The target is an acyl-CoA synthetase from Vibrio, or possibly one domain of it.

Target sequence: MNALSLIVTGLALSSTLSYASSFKEATTHQRAQFVTDSVSSEAKAEDLANKFVAEMYEKDSLALSQKLPTRHRRADKRTFEITSTSVHYKTELRHGGVPAVQGVIDVKYTYTYRAKK

Starting minibinder: QVHFEVDPSFNERQLNNYIYRTFARAQRRDPELALEFRDDMRRRFPDDEKVQRILDILVELLYERIREEERRRRQ

Predicted complex (target, then binder):
């Protein structure tokens, strides 16, 4: 009777310890790209890109998690953070030589997630 | 008076990112702090047309948000 009770108690302690060590936090570094609407000049494309970047930096972590790709199941949506942005422009000549310009916005960001050990 | 530190070695991209981030952080605390930051950046970079345009856009967006919040309070 007492020996059986000790065995059951030992198993419960082992289960508790195993549960406590199941996960570790990790930080991931991610990139995403956005493209502005096509406009007739680089200056107009720059204005669009500047507004987009400003709005991105104004977002809290949860709003960022809704806009930026989440590539891990156990991602912590409260830890999203932009680390940098950069902008370059693509110009296309349309029929008749009319320029069409887009801003290309590269966003680097981080978040933490829980990984299985 | 609030003091904003700018790393003198920033390239254009780093400076722009610093401005976006710092303005956003300031306005979360106090919209007036964000406007003080705008004034400081205008003083430091008076001839940088890209910086001036970014600052104009940031202030425009700030006032749009204030106006939008006022509309919600009236509903």
């Amino acid at each position: 009777m007492n020996a059986l009770s000790l065995i059951v108690t030992g198993l419960a302690l082992s289960s508790t310890l195993s549960y406590a060590s199941s996960f570790k936090e990790a930080t991931t570094h991610q990139r995403a790209q956005f493209v502005t609407d096509s406009v007739s000049s680089e200056a107009k494309a720059e204005d669009l890109a500047n507004k987009f970047v400003a709005e991105m930096y104004e977002k809290d972590s949860l709003a960022l998690s809704q806009k930026l790709p989440t590539r891990h199941r156990r991602a912590d949506k409260r830890t999203f953070e932009i680390t940098s942005t950069s902008v370059h422009y693509k110009t296309e000549l349309r029929h008749g030589g009319v320029p069409a310009v887009q801003g290309v916005i590269d966003v680097k960001y981080t978040y933490t997630y829980r990984a299985k050990k | 008076q609030v003091h904003f530190e700018v790393d003198p070695s920033f390239n254009e991209r780093q400076l722009n990112n610093y401005i976006y981030r710092t303005f956003a952080r300031a306005q979360r605390r106090d919209p007036e702090l964000a406007l003080e930051f705008r004034d400081d950046m205008r003083r430091r970079f008076p001839d940088d047309e890209k910086v001036q345009r970014i600052l104009d856009i940031l202030v425009e967006l700030l006032y749009e948000r204030i106006r939008e919040e006022e509309r919600r309070r009236r509903q």

All structures and binding outcomes here come from computation, and none has been measured.

What happens when the starting binder receives A24G and K50D? A24, in its first helix, rests against target Y57 and E58, while K50, in its third, only grazes target E46.

Prediction: The pair is strongly deleterious, and the starting design remains the running best. No reliable bound arrangement emerges. Glycine may cost both packing and helix stability, and aspartate brings negative charge near an acidic residue, but either edit could be responsible.

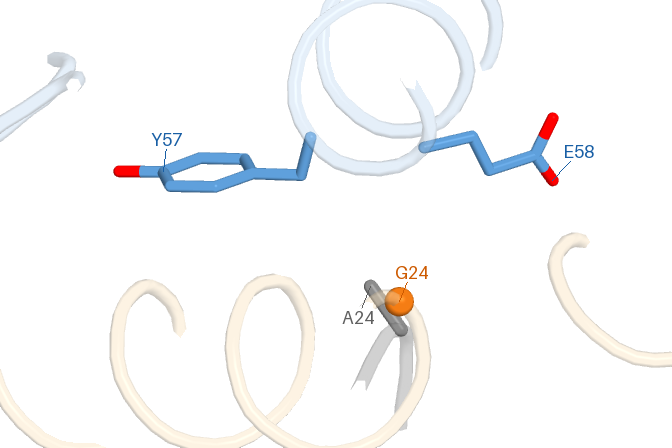
The A24G edit beside target Y57 and E58, with the old side chain in gray, the new one in orange and target residues in blue. Throughout, dashed lines are the polar contacts of just the one model drawn; a bond that most other predictions lack is treated as absent in the text.

What does Q27R do? Binder Q27, in the first helix, lies against target E58.

Prediction: The edit is beneficial, and this variant becomes the running best. Arginine keeps the packing and adds a salt bridge to target E58. That pairing plausibly explains the gain, although it does not show that charge is required here.

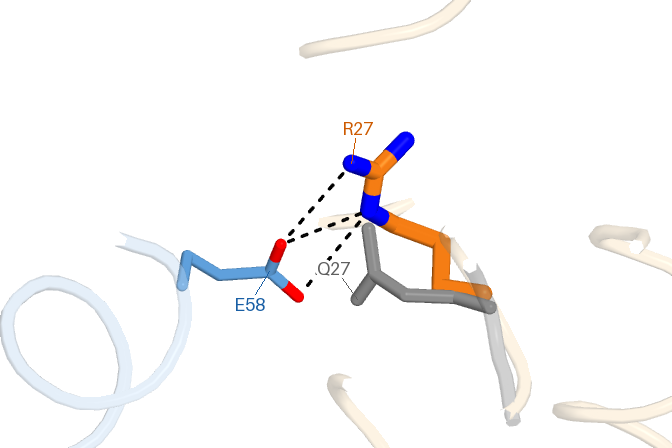
The Q27R edit beside target E58.

How does the binder respond to R13T with R27W? R13, in the first helix, packs against target strand residues T85 and S86, and R27 makes the salt bridge just described.

Prediction: Together the edits are beneficial, and both enter the running best. T13 only brushes the strand, and W27 lies against target E58 without a salt bridge. Binder L61 gains packing on target A54 and E55, as does N17 on target T85, while A24 loses touch with target E58. Better overall seating may outweigh the lost charge pair, but neither edit can be credited separately.

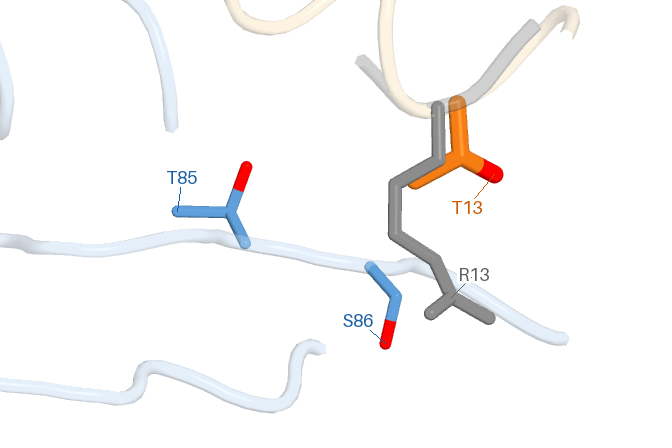
The R13T edit beside target T85 and S86.

What follows from R28Q and R65M? Binder R28 hydrogen-bonds to the backbone of target Y57 and E58. R65, in the third helix, forms salt bridges with target E55 and E58 and packs against the latter.

Prediction: This variant is strongly deleterious and is set aside. Q28 scarcely reaches target E58, and M65 keeps only the packing. Removing both arginines probably leaves this acidic end of the target helix short of polar partners, though their separate contributions are unknown.

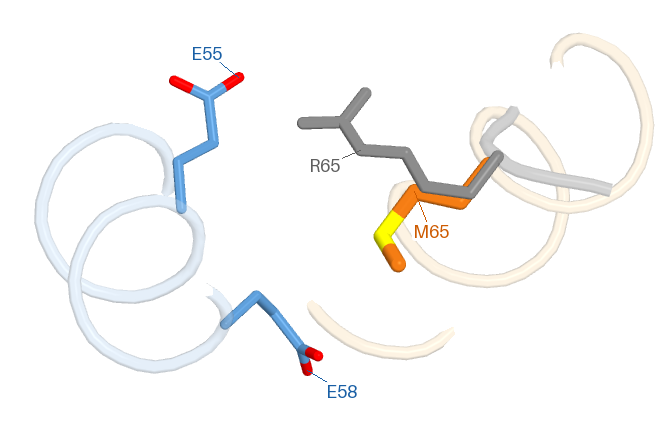
The R65M edit beside target E55 and E58.

What is the effect of E49P? Binder E49 sits at the start of the third helix and has no lasting contact with the target.

Prediction: The change is neutral, so the running best keeps E49. Proline also stays clear of the target, while binder T13 settles against target S86. Proline is often tolerated in a helix's first turn, which may explain the absence of a penalty.

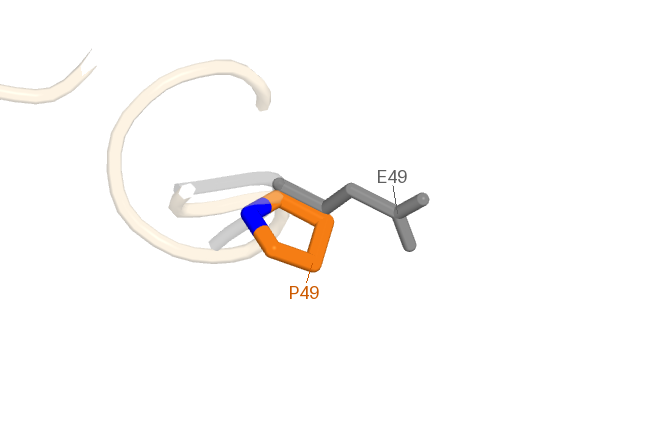
The E49P edit, with no target residue close enough to be drawn.

How do R21W and L61H fare together? Binder R21, in the first helix, packs against target Y57 and hydrogen-bonds to it and to the backbone of target T83. L61, in the third helix, covers target A54 and E55.

Prediction: The combination is strongly deleterious and is dropped. The model cannot place this binder with confidence. Tryptophan is unlikely to reproduce arginine's hydrogen bonds, and histidine puts a polar ring in a nonpolar contact, so both edits are suspects.

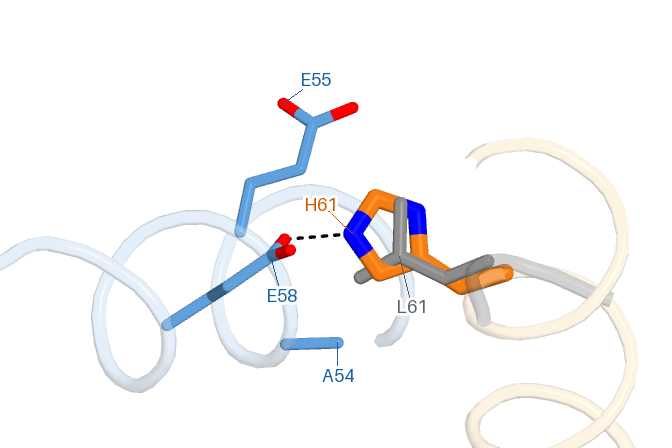
The L61H edit beside target A54, E55 and E58.

What about I54T with L61I? Binder I54, in the third helix, makes marginal contact with target N50, and L61 rests on target A54 and E55.

Prediction: A strongly deleterious result leaves the running best unchanged. T54 has no lasting target contact, and I61 packs against target K51 instead. Binder I57 and E64 lose their contacts with that lysine, although R53 gains a salt bridge to target E46. Both new side chains branch close to the backbone, which may disturb how the helix sits.

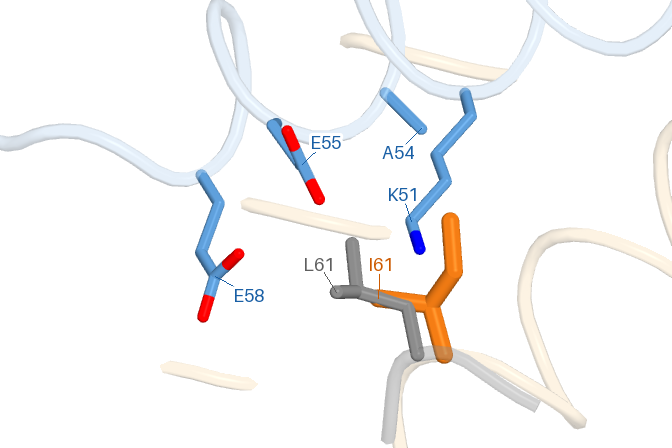
The L61I edit beside target K51, A54, E55 and E58.

What if the same binder positions take I54N and L61E? Again, the isoleucine skims target N50 and the leucine lies across target A54 and E55.

Prediction: These edits are strongly deleterious, and neither is kept. No dependable binding geometry is found. Glutamate at position 61 would face the target's own glutamates, and asparagine at 54 could weaken the binder's internal packing.

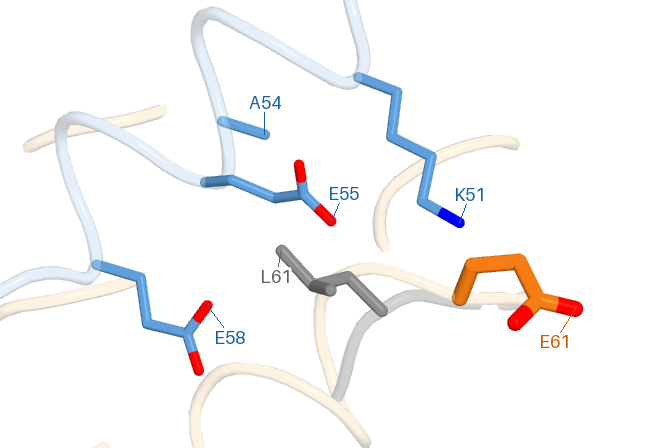
The L61E edit, with the variant laid onto the earlier design's pose, beside target K51, A54, E55 and E58.

What comes of T13E and I57T? Binder T13 lightly touches target T85 and S86, while I57, in the third helix, packs against target D47, N50 and K51.

Prediction: The variant is beneficial and takes over as the running best. E13 packs on target S86, and T57 retains target N50 and K51. Binder R53 gains a salt bridge to target E46 and a hydrogen bond to the backbone of target A43, while R28 loses its bond to the backbone of target E58. The smaller threonine may suit these polar surroundings and give R53 room, but the edits were not tested separately.

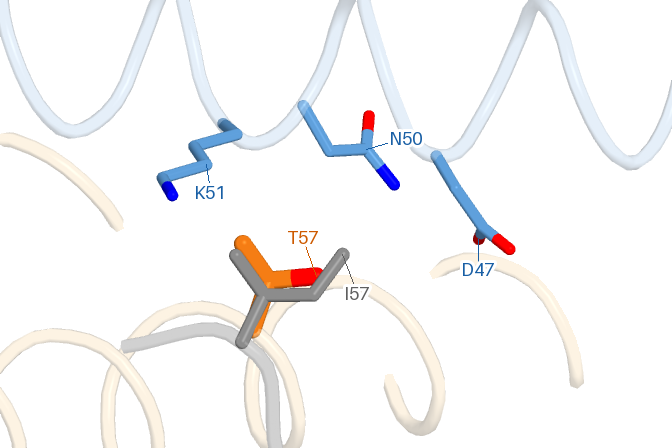
The I57T edit beside target D47, N50 and K51.

How does E13I combine with R53H? Binder E13 leans on target S86. R53, in the third helix, forms salt bridges with target E46 and D47 and bonds to the backbone of target A43.

Prediction: The pair is deleterious, so the running best stands. I13 still meets target S86, but H53 only grazes target E46 and N50. Binder R21 loses its hydrogen bond to target Y57, while R28 regains its bond to the backbone of target E58. The missing salt bridges are a likely cause, since histidine is shorter and mostly uncharged, though E13I may contribute.

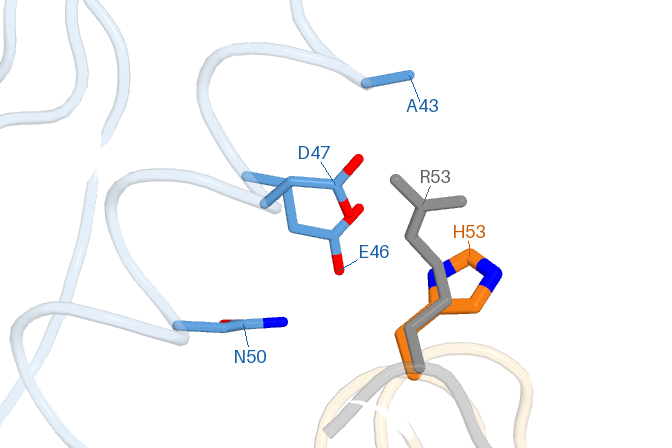
The R53H edit beside target A43, E46, D47 and N50.

What does E13D do alone? The binder's glutamate packs against target S86.

Prediction: Shortening the side chain is neutral, and E13 stays. Aspartate makes the same contact, suggesting that exact length matters little here.

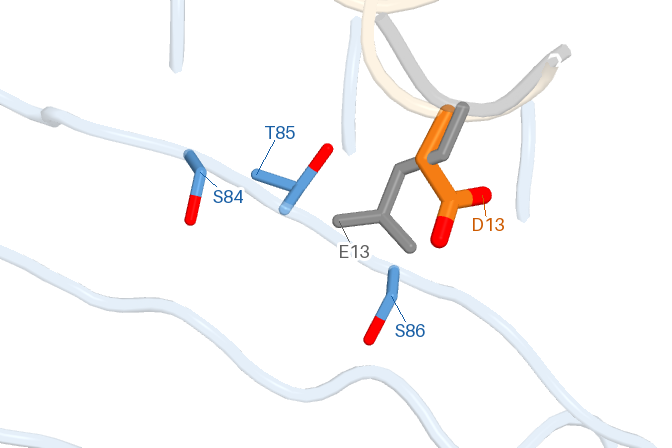
The E13D edit beside target S84, T85 and S86.

What happens with E13S and Y20V? Binder E13 touches target S86, while Y20, in the first helix, hydrogen-bonds to target N50 and packs against target V53, A54 and Y57.

Prediction: This variant is strongly deleterious and is not carried forward. S13 loses steady contact, and V20 touches target N50, V53 and A54 without the hydrogen bond or the contact with Y57. The binder shifts: A24, R25 and R28 gain packing along the target helix, but N17 loses its bond to target Y57 and its packing on target S84 and T85. Valine probably cannot fill the tyrosine's space, although E13S may share the blame.

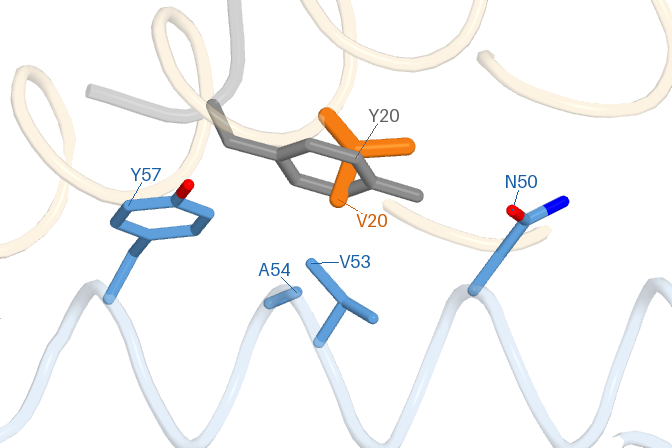
The Y20V edit beside target N50, V53, A54 and Y57.

How does E13N compare? It replaces the binder's charged contact with target S86 by an uncharged amide.

Prediction: The outcome is neutral, and the running best retains E13. Asparagine keeps the packing and adds a hydrogen bond to the backbone of target T85, without a clear gain. Negative charge appears unnecessary at this position.

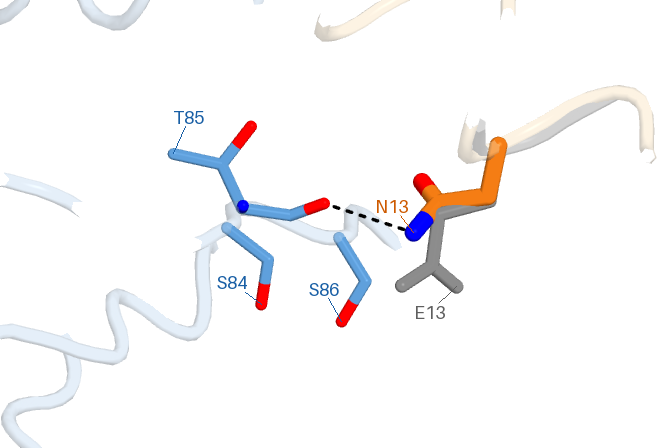
The E13N edit beside target S84, T85 and S86.

What is the result of W27H? The binder's tryptophan lies against target E58.

Prediction: The swap is neutral, so W27 remains. Histidine packs against the same glutamate and also hydrogen-bonds to it, perhaps making up for its smaller surface.

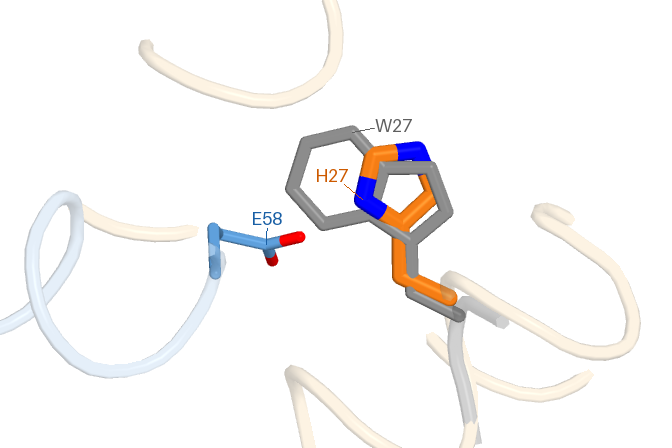
The W27H edit beside target E58.

What do R21E and E64V do together? Binder R21 links target Y57 with the backbone of target T83, and E64, in the third helix, forms a salt bridge with target K51.

Prediction: They are strongly deleterious, and both are discarded. E21 still packs against target Y57, but loses the hydrogen bonds and sits near negatively charged target E81. V64 makes no lasting contact. Repulsion and lost polar bonds could both contribute.

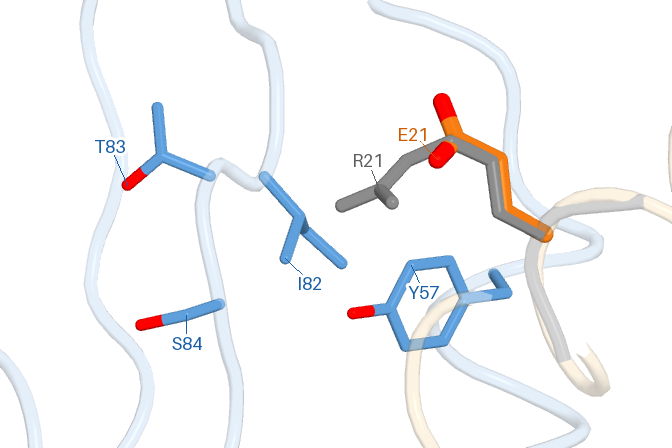
The R21E edit beside target Y57, I82, T83 and S84.

How does the binder take R53K? The arginine pairs with target E46 and D47 and bonds to the backbone of target A43.

Prediction: This edit is neutral, and the running best keeps R53. Lysine preserves the salt bridges and packs against target E46, but lacks the backbone bond. A positive charge within reach of the acidic pair seems to be what counts.

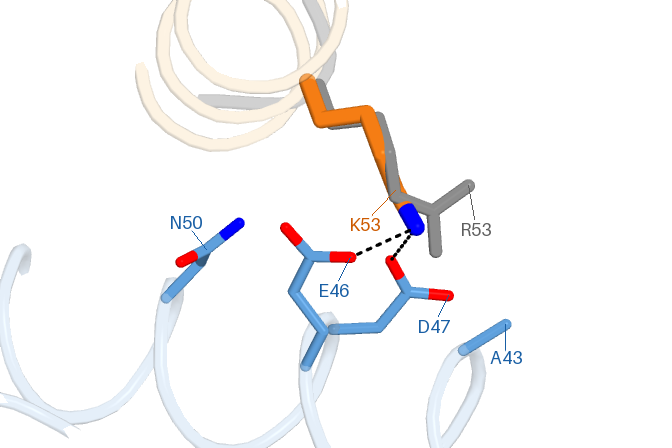
The R53K edit beside target A43, E46, D47 and N50.

What about Y20W with R53Y? Binder Y20 bonds to target N50 and covers target V53, A54 and Y57, while R53 engages target A43, E46 and D47.

Prediction: The pairing is strongly deleterious and is left behind. The binder's position on the target becomes uncertain. Tryptophan may be too bulky for the tyrosine's site, and tyrosine at 53 cannot form salt bridges, so either could account for the loss.

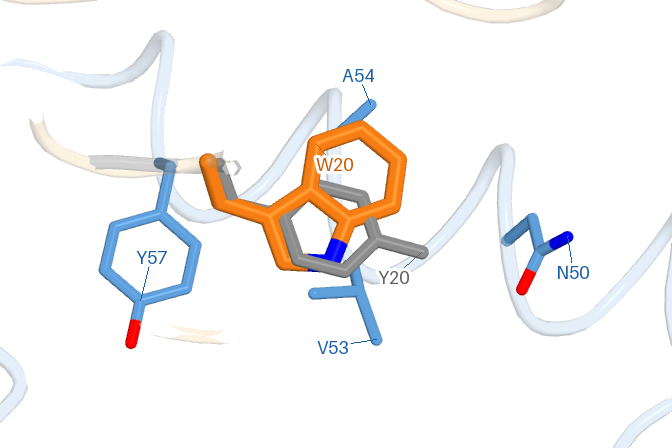
The Y20W edit, with the variant laid onto the earlier design's pose, beside target N50, V53, A54 and Y57.

What does L61G do on its own? The binder's leucine packs against target A54 and E55.

Prediction: Removing the side chain is deleterious, so L61 is retained. Glycine has no steady target contact. Binder W27 and R65 lose packing on target E58, and R65 loses its salt bridge to target E55, although A24 regains contact with target E58. Leucine probably supports its neighbors as well as supplying its own packing, and glycine may also loosen the helix.

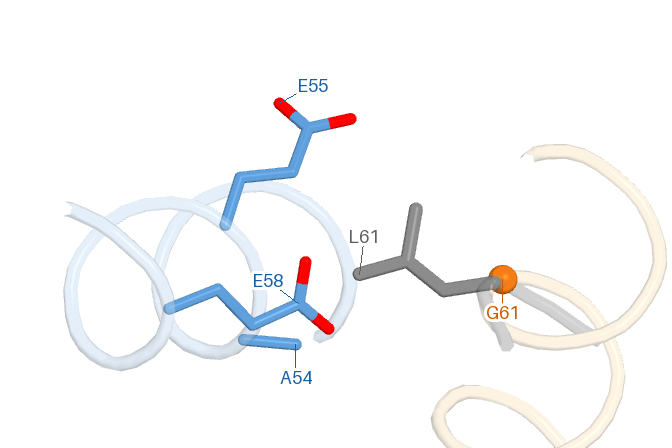
The L61G edit beside target A54, E55 and E58.

What follows from R53E? The binder's arginine reaches target E46, D47 and the backbone of A43.

Prediction: Reversing the charge is strongly deleterious, and the running best is unchanged. E53 loses those bonds and sits near the like charge of target E46, while binder N17 loses packing on target T85. Binder K50 picks up bonds to target E46 and N50, and R28 to the backbone of target E58, but these apparently cannot compensate. Alongside the lysine variant, this points to a preference for positive charge.

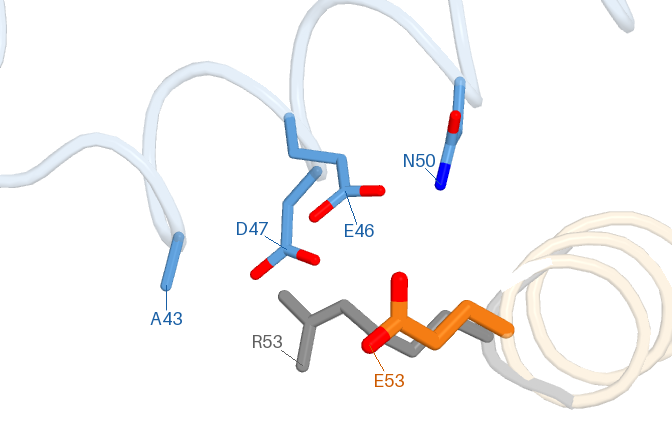
The R53E edit beside target A43, E46, D47 and N50.

The best design overall carries R13E, Q27W and I57T relative to the start. It is predicted to bind far better, with a confidently modelled interface.

Final minibinder: QVHFEVDPSFNEEQLNNYIYRTFARAWRRDPELALEFRDDMRRRFPDDEKVQRILDTLVELLYERIREEERRRRQ

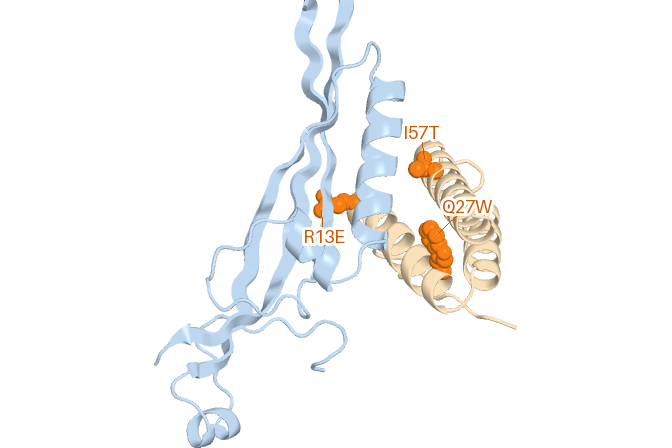
The whole final complex, with the target in pale blue, the binder in pale orange and the side chains that differ from the start as orange spheres.

For this target, the predictions favor a binder that packs against the helix around target A54 and Y57, meets the charges on either side, and reaches the neighboring strand. In the center, they favor binder Y20 for its ring and hydrogen bond, with A24, L58 and L61 supplying nonpolar packing and T57 facing target N50 and K51. Binder N17 and R21 provide hydrogen bonds linking target Y57 to the strand.

Around that center, they favor arginine or lysine at binder position 53 for target E46 and D47, E64 for target K51, R65 for target E55 and E58, and R28 for the backbone of target Y57. There is more freedom at binder position 13, where glutamate, aspartate and asparagine fare alike, and at 27, where histidine matches tryptophan.

The clearest things to avoid are negative charge at binder position 53 and loss of the side chain at 61, each tested alone. The predictions also disfavor resizing Y20, replacing R21, putting glycine at 24, making I54 polar, or removing R28, E64 or R65, though that evidence comes only from paired edits.